# Refining a nanobody against the Fe-S cluster assembly protein HesB

The starting design was a 116-residue nanobody modelled against a helix and nearby strands and loops of HesB from *Nocardioides plantarum*.

Target sequence: MLTLTENASTIVRDITAQPEHTETAGLRIAADGDPSSFTIAPVTGAEPADLVVEQAGATVFLDEGAAEVLDDKILDAAIDDQGRVEFALAHQA

Starting nanobody: EVQLVESGGGQVETGGSLRLSCQASGSVSEIWLMAWFRQRPGKEREFVATILIRSGLTTYGSSVKGRFTISRDNAKSTVYLQMNSLKPEDTAVYYCYALTWTEESWGQGTQVTVSS

Predicted complex (target, then binder):
């Protein structure tokens, strides 16, 4: 199962804490049929077949392709040297 | 849409302090990140500090860490930059920055001048 670092959990909670969608919003990671690349974006809710990962109050949605590929990964996030959020995936140690 | 208005810039001697303010208006509930950037004379715009609005998590550029503090007052939709131990190389136009899901917004900038 995908896991999140503390930084990733904090950043995902902040991004997805929208007043009108507080209970349903999450960060969606999708392969969209291409397991070599992913899209990452906040969304107002899961798609019907999404896997839901909840950790430390952060919610991530994975489409079927992403769920399979990311099962053994760690999602990390950080603010880069331009002040922007970057997401990264790493193998669980 | 989000609008950002900076204030608090000015002239100060080396070693002095200033506090910048940035007030957000418009779709402020959509903002999840605010930051300060600066553009020094003849240089590209560079990162100064970031704050996540809900959690309060902060990050600083290496040249200002330990001297500058970013903070927020969510009730006023305002972030601040406390600048201490100012140096001539901190002379720049300071820009406020805000991020929503769909857009980024910049303020007009406020001039900070640190004299020798």
């Amino acid at each position: 199962m995908l896991t999140l670092t503390e930084n990733a959990s904090t950043i995902v909670r902040d991004i997805t804490a929208q007043p009108e969608h507080t209970e349903t919003a999450g960060l969606r990671i999708a392969a969209d049929g291409d397991p070599s690349s992913f899209t990452i974006a906040p969304v107002t809710g899961a798609e019907p077949a999404d896997l839901v990962v909840e950790q430390a109050g952060a919610t991530v949605f994975l489409d079927e392709g992403a769920a399979e590929v990311l099962d053994d990964k760690i999602l990390d996030a950080a603010i880069d040297d331009q002040g922007r959020v970057e997401f990264a995936l790493a193998h669980q140690a | 849409e989000v609008q950002l208005v900076e204030s608090g810039g000015g002239q100060v001697e080396t070693g002095g302090s200033l506090r910048l303010s940035c007030q957000a208006s418009g779709s402020v509930s959509e903002i999840w990140l605010m930051a300060w950037f600066r553009q020094r004379p003849g240089k590209e715009r560079e990162f100064v500090a970031t704050i996540l609005i809900r959690s309060g998590l902060t990050t600083y550029g290496s040249s200002v860490k330990g001297r500058f503090t970013i903070s927020r007052d969510n009730a006023k939709s305002t972030v601040y930059l406390q600048m201490n131990s100012l140096k001539p190389e901190d002379t720049a136009v300071y820009y406020c920055y805000a991020l929503t899901w769909t857009e980024e917004s910049w303020g007009q900038g406020t001039q900070v001048t640190v004299s020798s």

Residues are numbered sequentially along each chain, not by an antibody scheme. In the nanobody's CDR2, Leu52 lay against target Ile11, Asp14 and Ile79, while Arg54 and Ser55 hydrogen-bonded to that aspartate. Trp32 of CDR1 and Trp101 of CDR3 both met target Ile15, and framework Phe47 covered target Asp81, Gln82 and Gly83.

All structures and effects described here came from computation, and none was measured experimentally. Each variant was compared with the working design, the best one up to that point.

## 1. Leu52Phe

Changing Leu52 in CDR2 to phenylalanine was predicted to destabilize the complex. The ring kept leucine's contacts with target Ile11, Asp14 and Ile79 and added Val85. However, binder Thr50 left target Ile79, and binder Arg54 lost its backbone hydrogen bond to target Asp14, suggesting that the extra bulk displaced its neighbours.

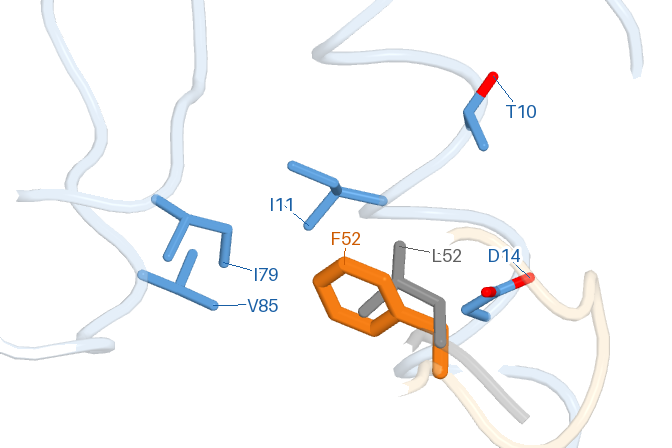
Leu52Phe, with the old side chain gray, the new one orange, and target residues including Ile11, Asp14, Ile79 and Val85 blue. The close-ups each come from a single predicted structure, whose polar contacts are dashed; the text follows the consensus of the predictions, so the two can differ.

## 2. Trp101Gln

The CDR3 variant Trp101Gln ranked far lower. Tryptophan had hydrogen-bonded to the backbone of target Ile15 and rested against Gln18, Pro42 and Val43, whereas the variant could not be placed reliably. Glutamine can also donate a hydrogen bond, but probably could not replace the broad indole surface.

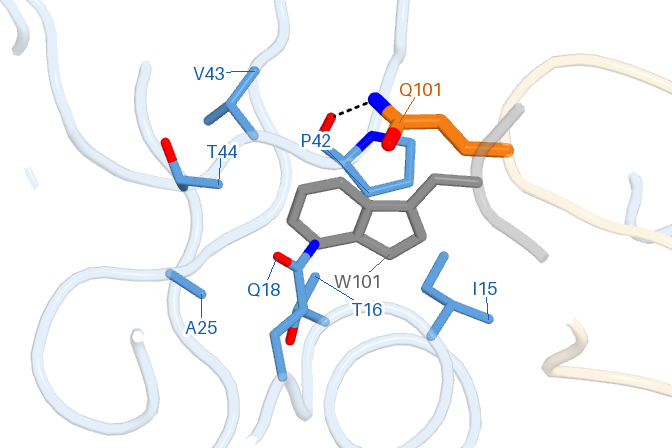
Trp101Gln beside target Ile15, Gln18, Pro42 and Val43.

## 3. Leu33Val

In CDR1, Leu33Val left the ranking essentially unchanged. Leucine had only grazed target Ile79, Gly83 and Val85, and the shorter valine made no consistent contact. Binder Arg54 also lost its backbone hydrogen bond to target Asp14, apparently at little cost. Leucine was retained.

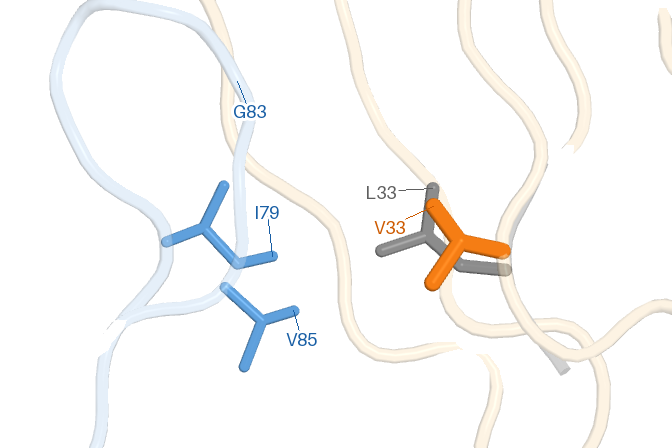
Leu33Val near target Ile79, Gly83 and Val85.

## 4. Thr59Asn

Thr59Asn, in CDR2, was predicted to stabilize the complex and entered the working design. Threonine had simply leaned on target Ile79. Asparagine did so too, while hydrogen-bonding to the backbone of target Ile79 and Asp80, plausibly because its amide reaches farther than a threonine hydroxyl.

Nearby, binder Thr50 gained a hydrogen bond to the backbone of target Gly83, and binder Leu57 settled against target Ile11 and Ile79. Framework Phe37 lost contact with target Gln82.

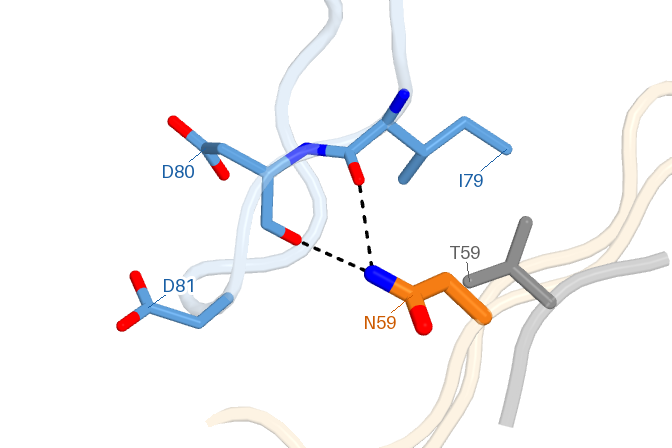
Thr59Asn alongside target Ile79, Asp80 and Asp81.

## 5. Leu52Tyr

With Leu52Tyr, the nanobody ranked far below the new working design. Leucine's fit against target Ile11, Asp14 and Ile79 gave way to an uncertain binding arrangement. A large ring tipped with a hydroxyl was probably hard to accommodate beside the isoleucines.

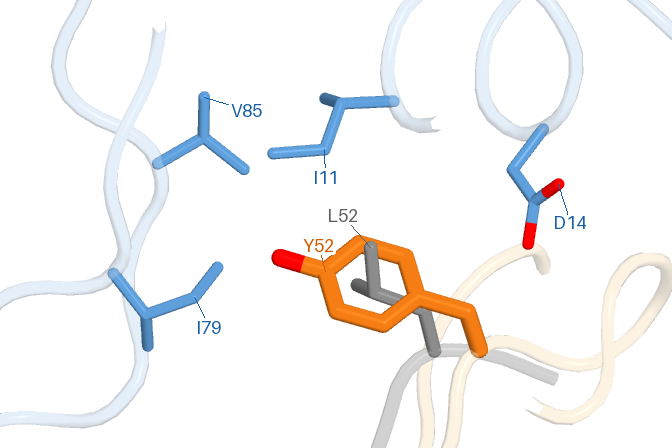
Leu52Tyr among target Ile11, Asp14, Ile79 and Val85.

## 6. Trp101Leu

Strong destabilization was predicted for Trp101Leu. No dependable model of the complex emerged. Leucine is nonpolar, but it lacks both the ring that covered target Pro42 and Val43 and a side-chain donor for the Ile15 backbone, so hydrophobicity alone seemed insufficient.

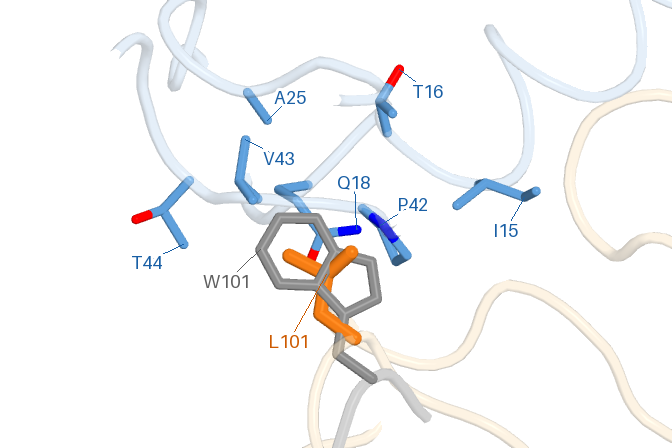
Trp101Leu with target Ile15, Gln18, Pro42 and Val43.

## 7. Ser29Thr

The CDR1 change Ser29Thr ranked about level with the working design and was not kept. Both side chains rested on Pro19 in a target loop, and the added methyl group found no new partner.

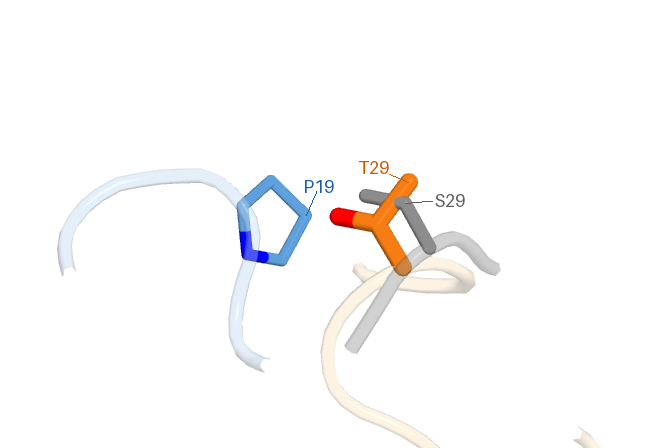
Ser29Thr next to target Pro19.

## 8. Leu52Ile

Leu52Ile was predicted to destabilize the complex greatly. The variant had no trustworthy placement, although isoleucine matches leucine in size and is similarly hydrophobic. It branches closer to the backbone, which suggests that the space by target Ile11, Asp14 and Ile79 was sensitive to shape.

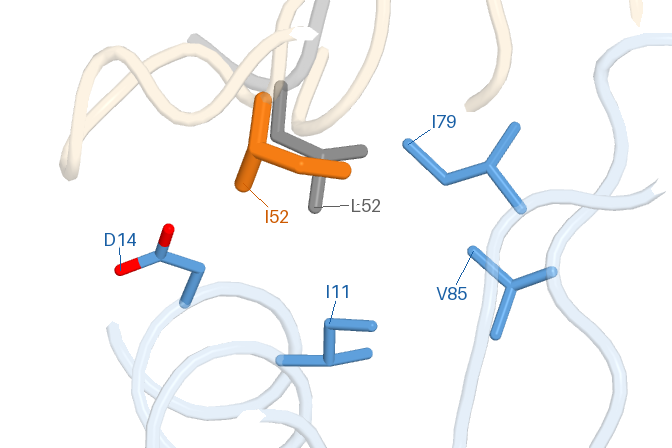
Leu52Ile amid target Ile11, Asp14, Ile79 and Val85.

## 9. Glu30Leu

Glu30Leu, in CDR1, ranked higher and was carried forward with Thr59Asn. Glutamate had brushed target Gln18, and leucine brushed both Gln18 and Pro19. A nonpolar side chain may suit the proline's surroundings better than a charge, but such faint contacts did not fully explain the gain.

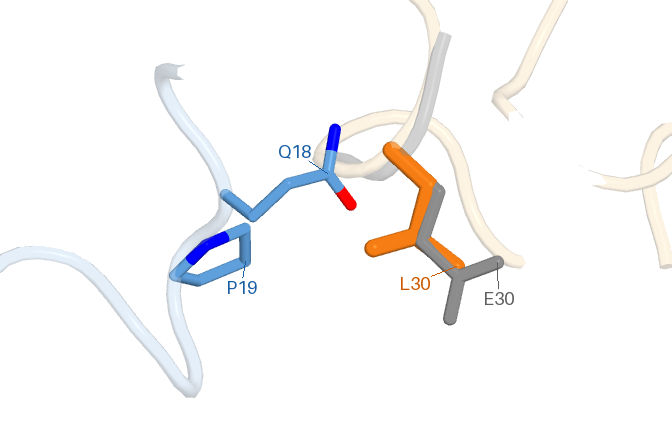
Glu30Leu near target Gln18 and Pro19.

## 10. Leu33Phe

Replacing binder Leu33 with phenylalanine sent the ranking far lower. The ring pressed on target Val85, which leucine had only skimmed. Meanwhile, binder Thr50 and Leu57 came away from target Ile79, and Thr50 lost its hydrogen bond to target Gly83. A firmer local contact appeared to come at the expense of CDR2's fit.

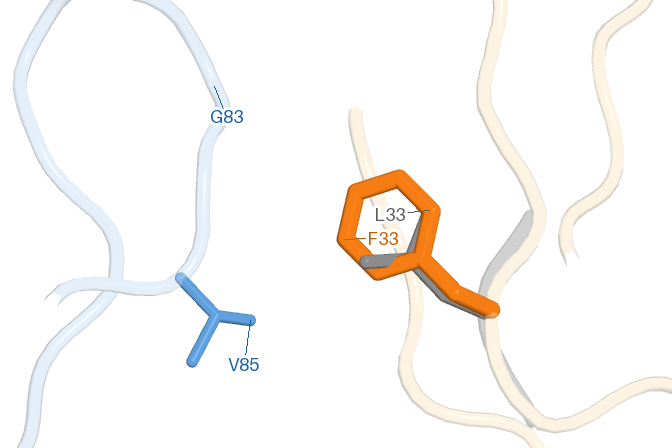
Leu33Phe beside target Gly83 and Val85.

## 11. Leu52Asp

The Leu52Asp variant was predicted to form a much less stable complex. Its position on the target was unresolved. Aspartate would remove nonpolar surface from target Ile11 and Ile79 and bring a negative charge near Asp14, both likely penalties.

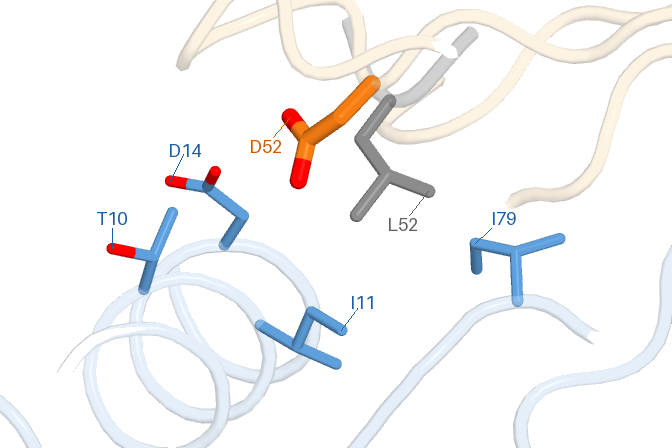
Leu52Asp with target Thr10, Ile11, Asp14 and Ile79.

## 12. Trp32Tyr

Trp32Tyr, in CDR1, made no appreciable difference to the ranking. Tyrosine preserved the contact with target Ile15 but gave up the one with Val85, so a smaller aromatic ring seemed adequate. The working design kept tryptophan.

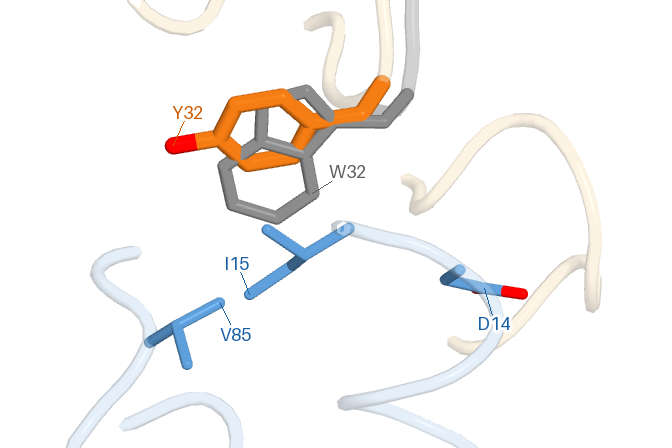
Trp32Tyr by target Asp14, Ile15 and Val85.

## 13. Asn59Leu

Asn59Leu ranked far lower. Leucine still touched target Ile79, but the hydrogen bonds to the Ile79 and Asp80 backbone disappeared. The contacts that binder Thr50 and Leu57 had gained with asparagine also went, while framework Phe37 returned to target Gln82. Since leucine is roughly asparagine's size, this reversal pointed to the amide as the useful feature.

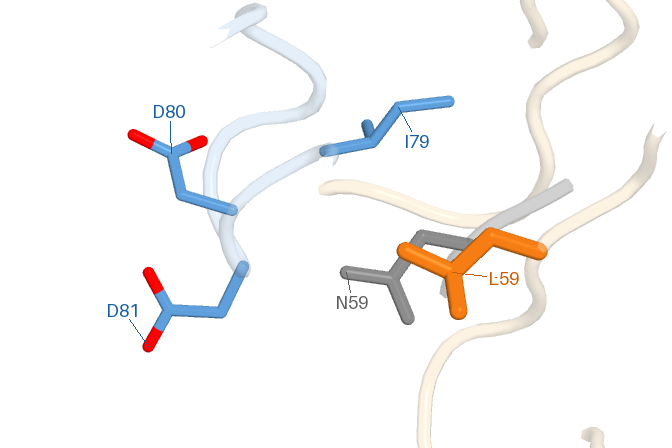
Asn59Leu alongside target Ile79, Asp80 and Asp81.

## 14. Ser55Thr

In CDR2, Ser55Thr was predicted to destabilize the complex severely. Serine had hydrogen-bonded to target Asp14 through both backbone and side chain, while the variant yielded no convincing arrangement. Threonine retains a hydroxyl, so crowding by its extra methyl group was a plausible cause.

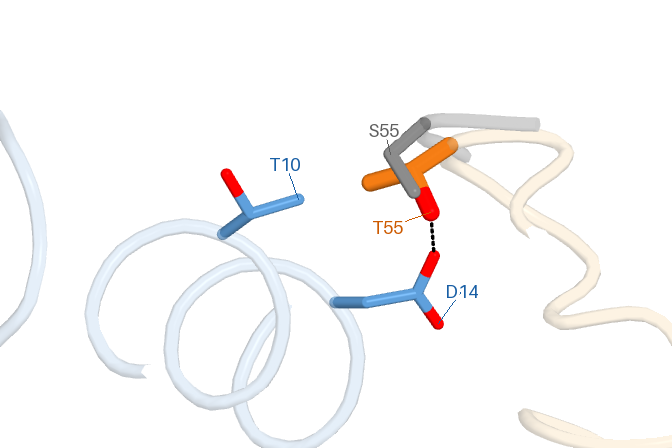
Ser55Thr near target Thr10 and Asp14.

## 15. Thr58Asn

The CDR2 variant Thr58Asn ranked higher and became the working design, retaining Glu30Leu and Thr59Asn. Old and new residues alike made only glancing contact with target Ile79, so the contacts did not explain the improvement.

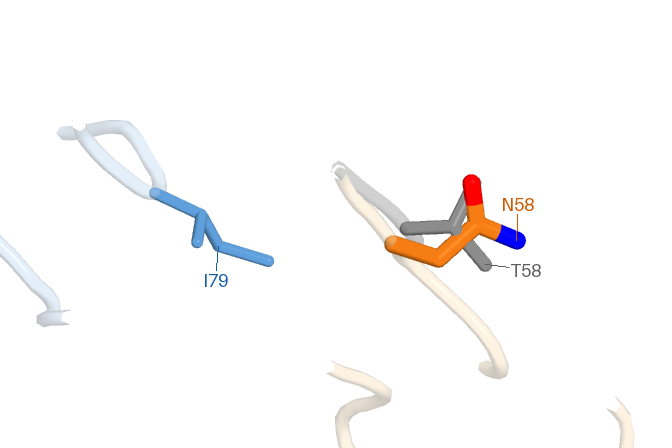
Thr58Asn next to target Ile79.

## 16. Arg54Asn

Predicted stability stayed about the same with Arg54Asn, which was not adopted. In CDR2, arginine had lain against target Ala17, whereas asparagine only skirted Asp14 and Ala17. Neither the long side chain nor its positive charge appeared essential.

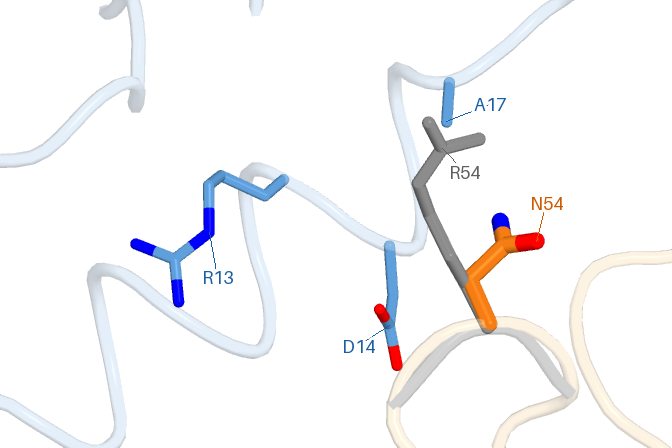
Arg54Asn with target Arg13, Asp14 and Ala17.

## 17. Ser55His

Ser55His ranked far below the working design. The nanobody could no longer be positioned with confidence. Histidine can form hydrogen bonds, but its ring was probably too large for the spot where serine met target Asp14.

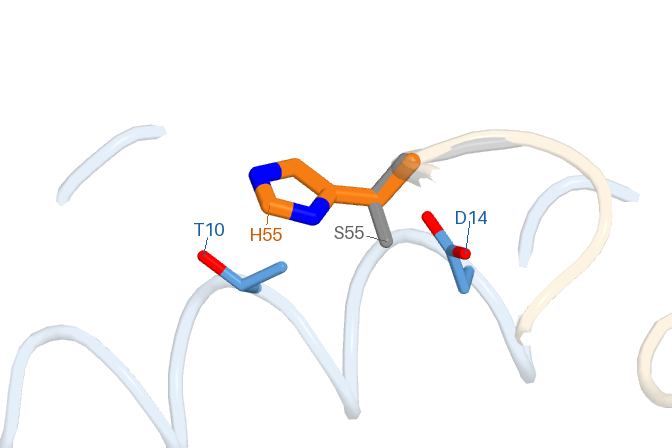
Ser55His beside target Thr10 and Asp14.

## 18. Leu52Asn

For Leu52Asn, the prediction was a large loss of stability, with no reliable bound structure. Asparagine is neutral, so charge repulsion could not account for this result. More likely, a polar group was a poor partner for target Ile11 and Ile79.

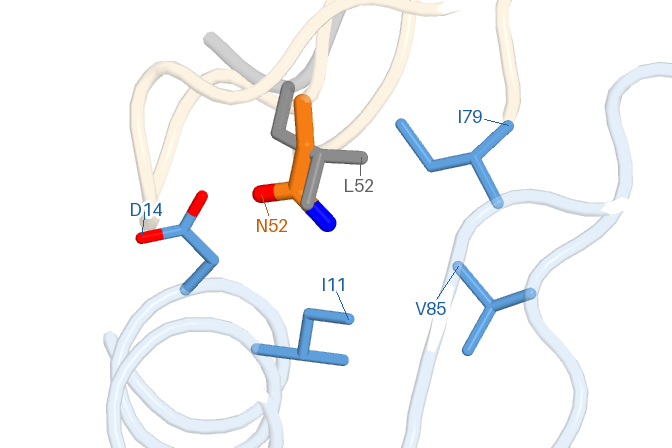
Leu52Asn superimposed on the earlier design's pose, with target Ile11, Asp14, Ile79 and Val85.

## 19. Ser55Ala

Trimming binder Ser55 to alanine lowered the ranking. Alanine touched target Asp14 and kept the backbone hydrogen bond to it, but the side-chain bond was gone. Binder Arg54 regained its backbone bond to that aspartate, and binder Leu57 traded target Ile79 for Thr10. Alanine's small size may explain why it cost less than threonine or histidine.

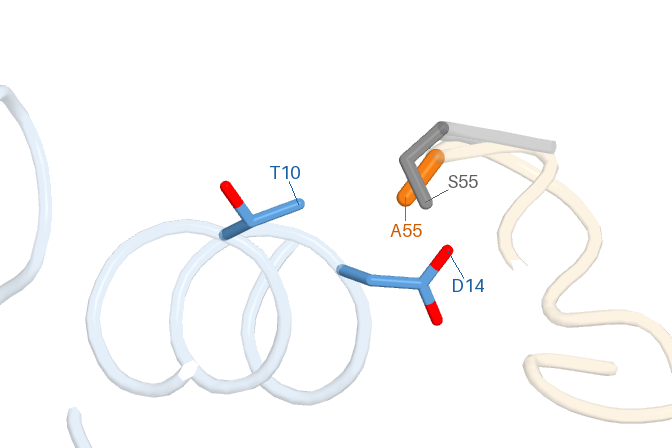
Ser55Ala by target Thr10 and Asp14.

## The final design

The best design combined Glu30Leu, Thr58Asn and Thr59Asn. It ranked far higher than the start, and its interface was predicted with confidence.

Final nanobody: EVQLVESGGGQVETGGSLRLSCQASGSVSLIWLMAWFRQRPGKEREFVATILIRSGLNNYGSSVKGRFTISRDNAKSTVYLQMNSLKPEDTAVYYCYALTWTEESWGQGTQVTVSS

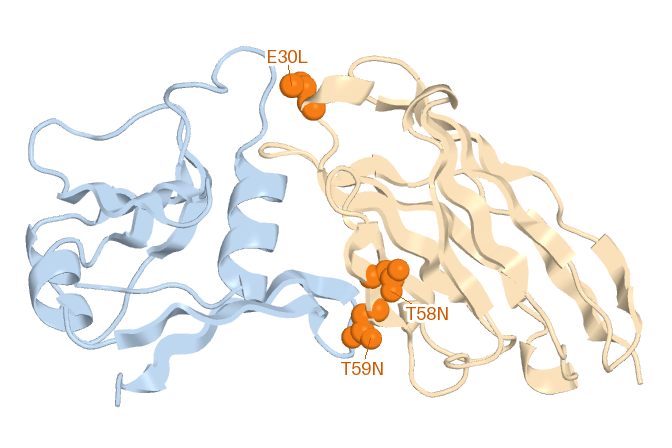
The final complex, with HesB pale blue, the nanobody pale orange, and its changed side chains Leu30, Asn58 and Asn59 as orange spheres.

## What HesB wants from a binder

The predictions favored an interface carried by binder positions 52, 55, 59 and 101. Position 52 called for leucine's shape and nonpolar character against target Ile11 and Ile79, and position 55 for serine's small hydroxyl side chain at target Asp14. At position 59, an asparagine amide suited the backbone of target Ile79 and Asp80. At position 101, tryptophan bonded to the backbone of target Ile15 while covering Gln18, Ala25, Pro42, Val43 and Thr44.

At the margins, the models preferred binder Leu30 and Asn58 for unclear reasons, and tolerated Thr29, Tyr32, Val33 and Asn54. They argued against aromatic, polar or beta-branched replacements for Leu52, more bulk at positions 33 and 55, removal of the Ser55 hydroxyl or Asn59 amide, and smaller substitutes for Trp101.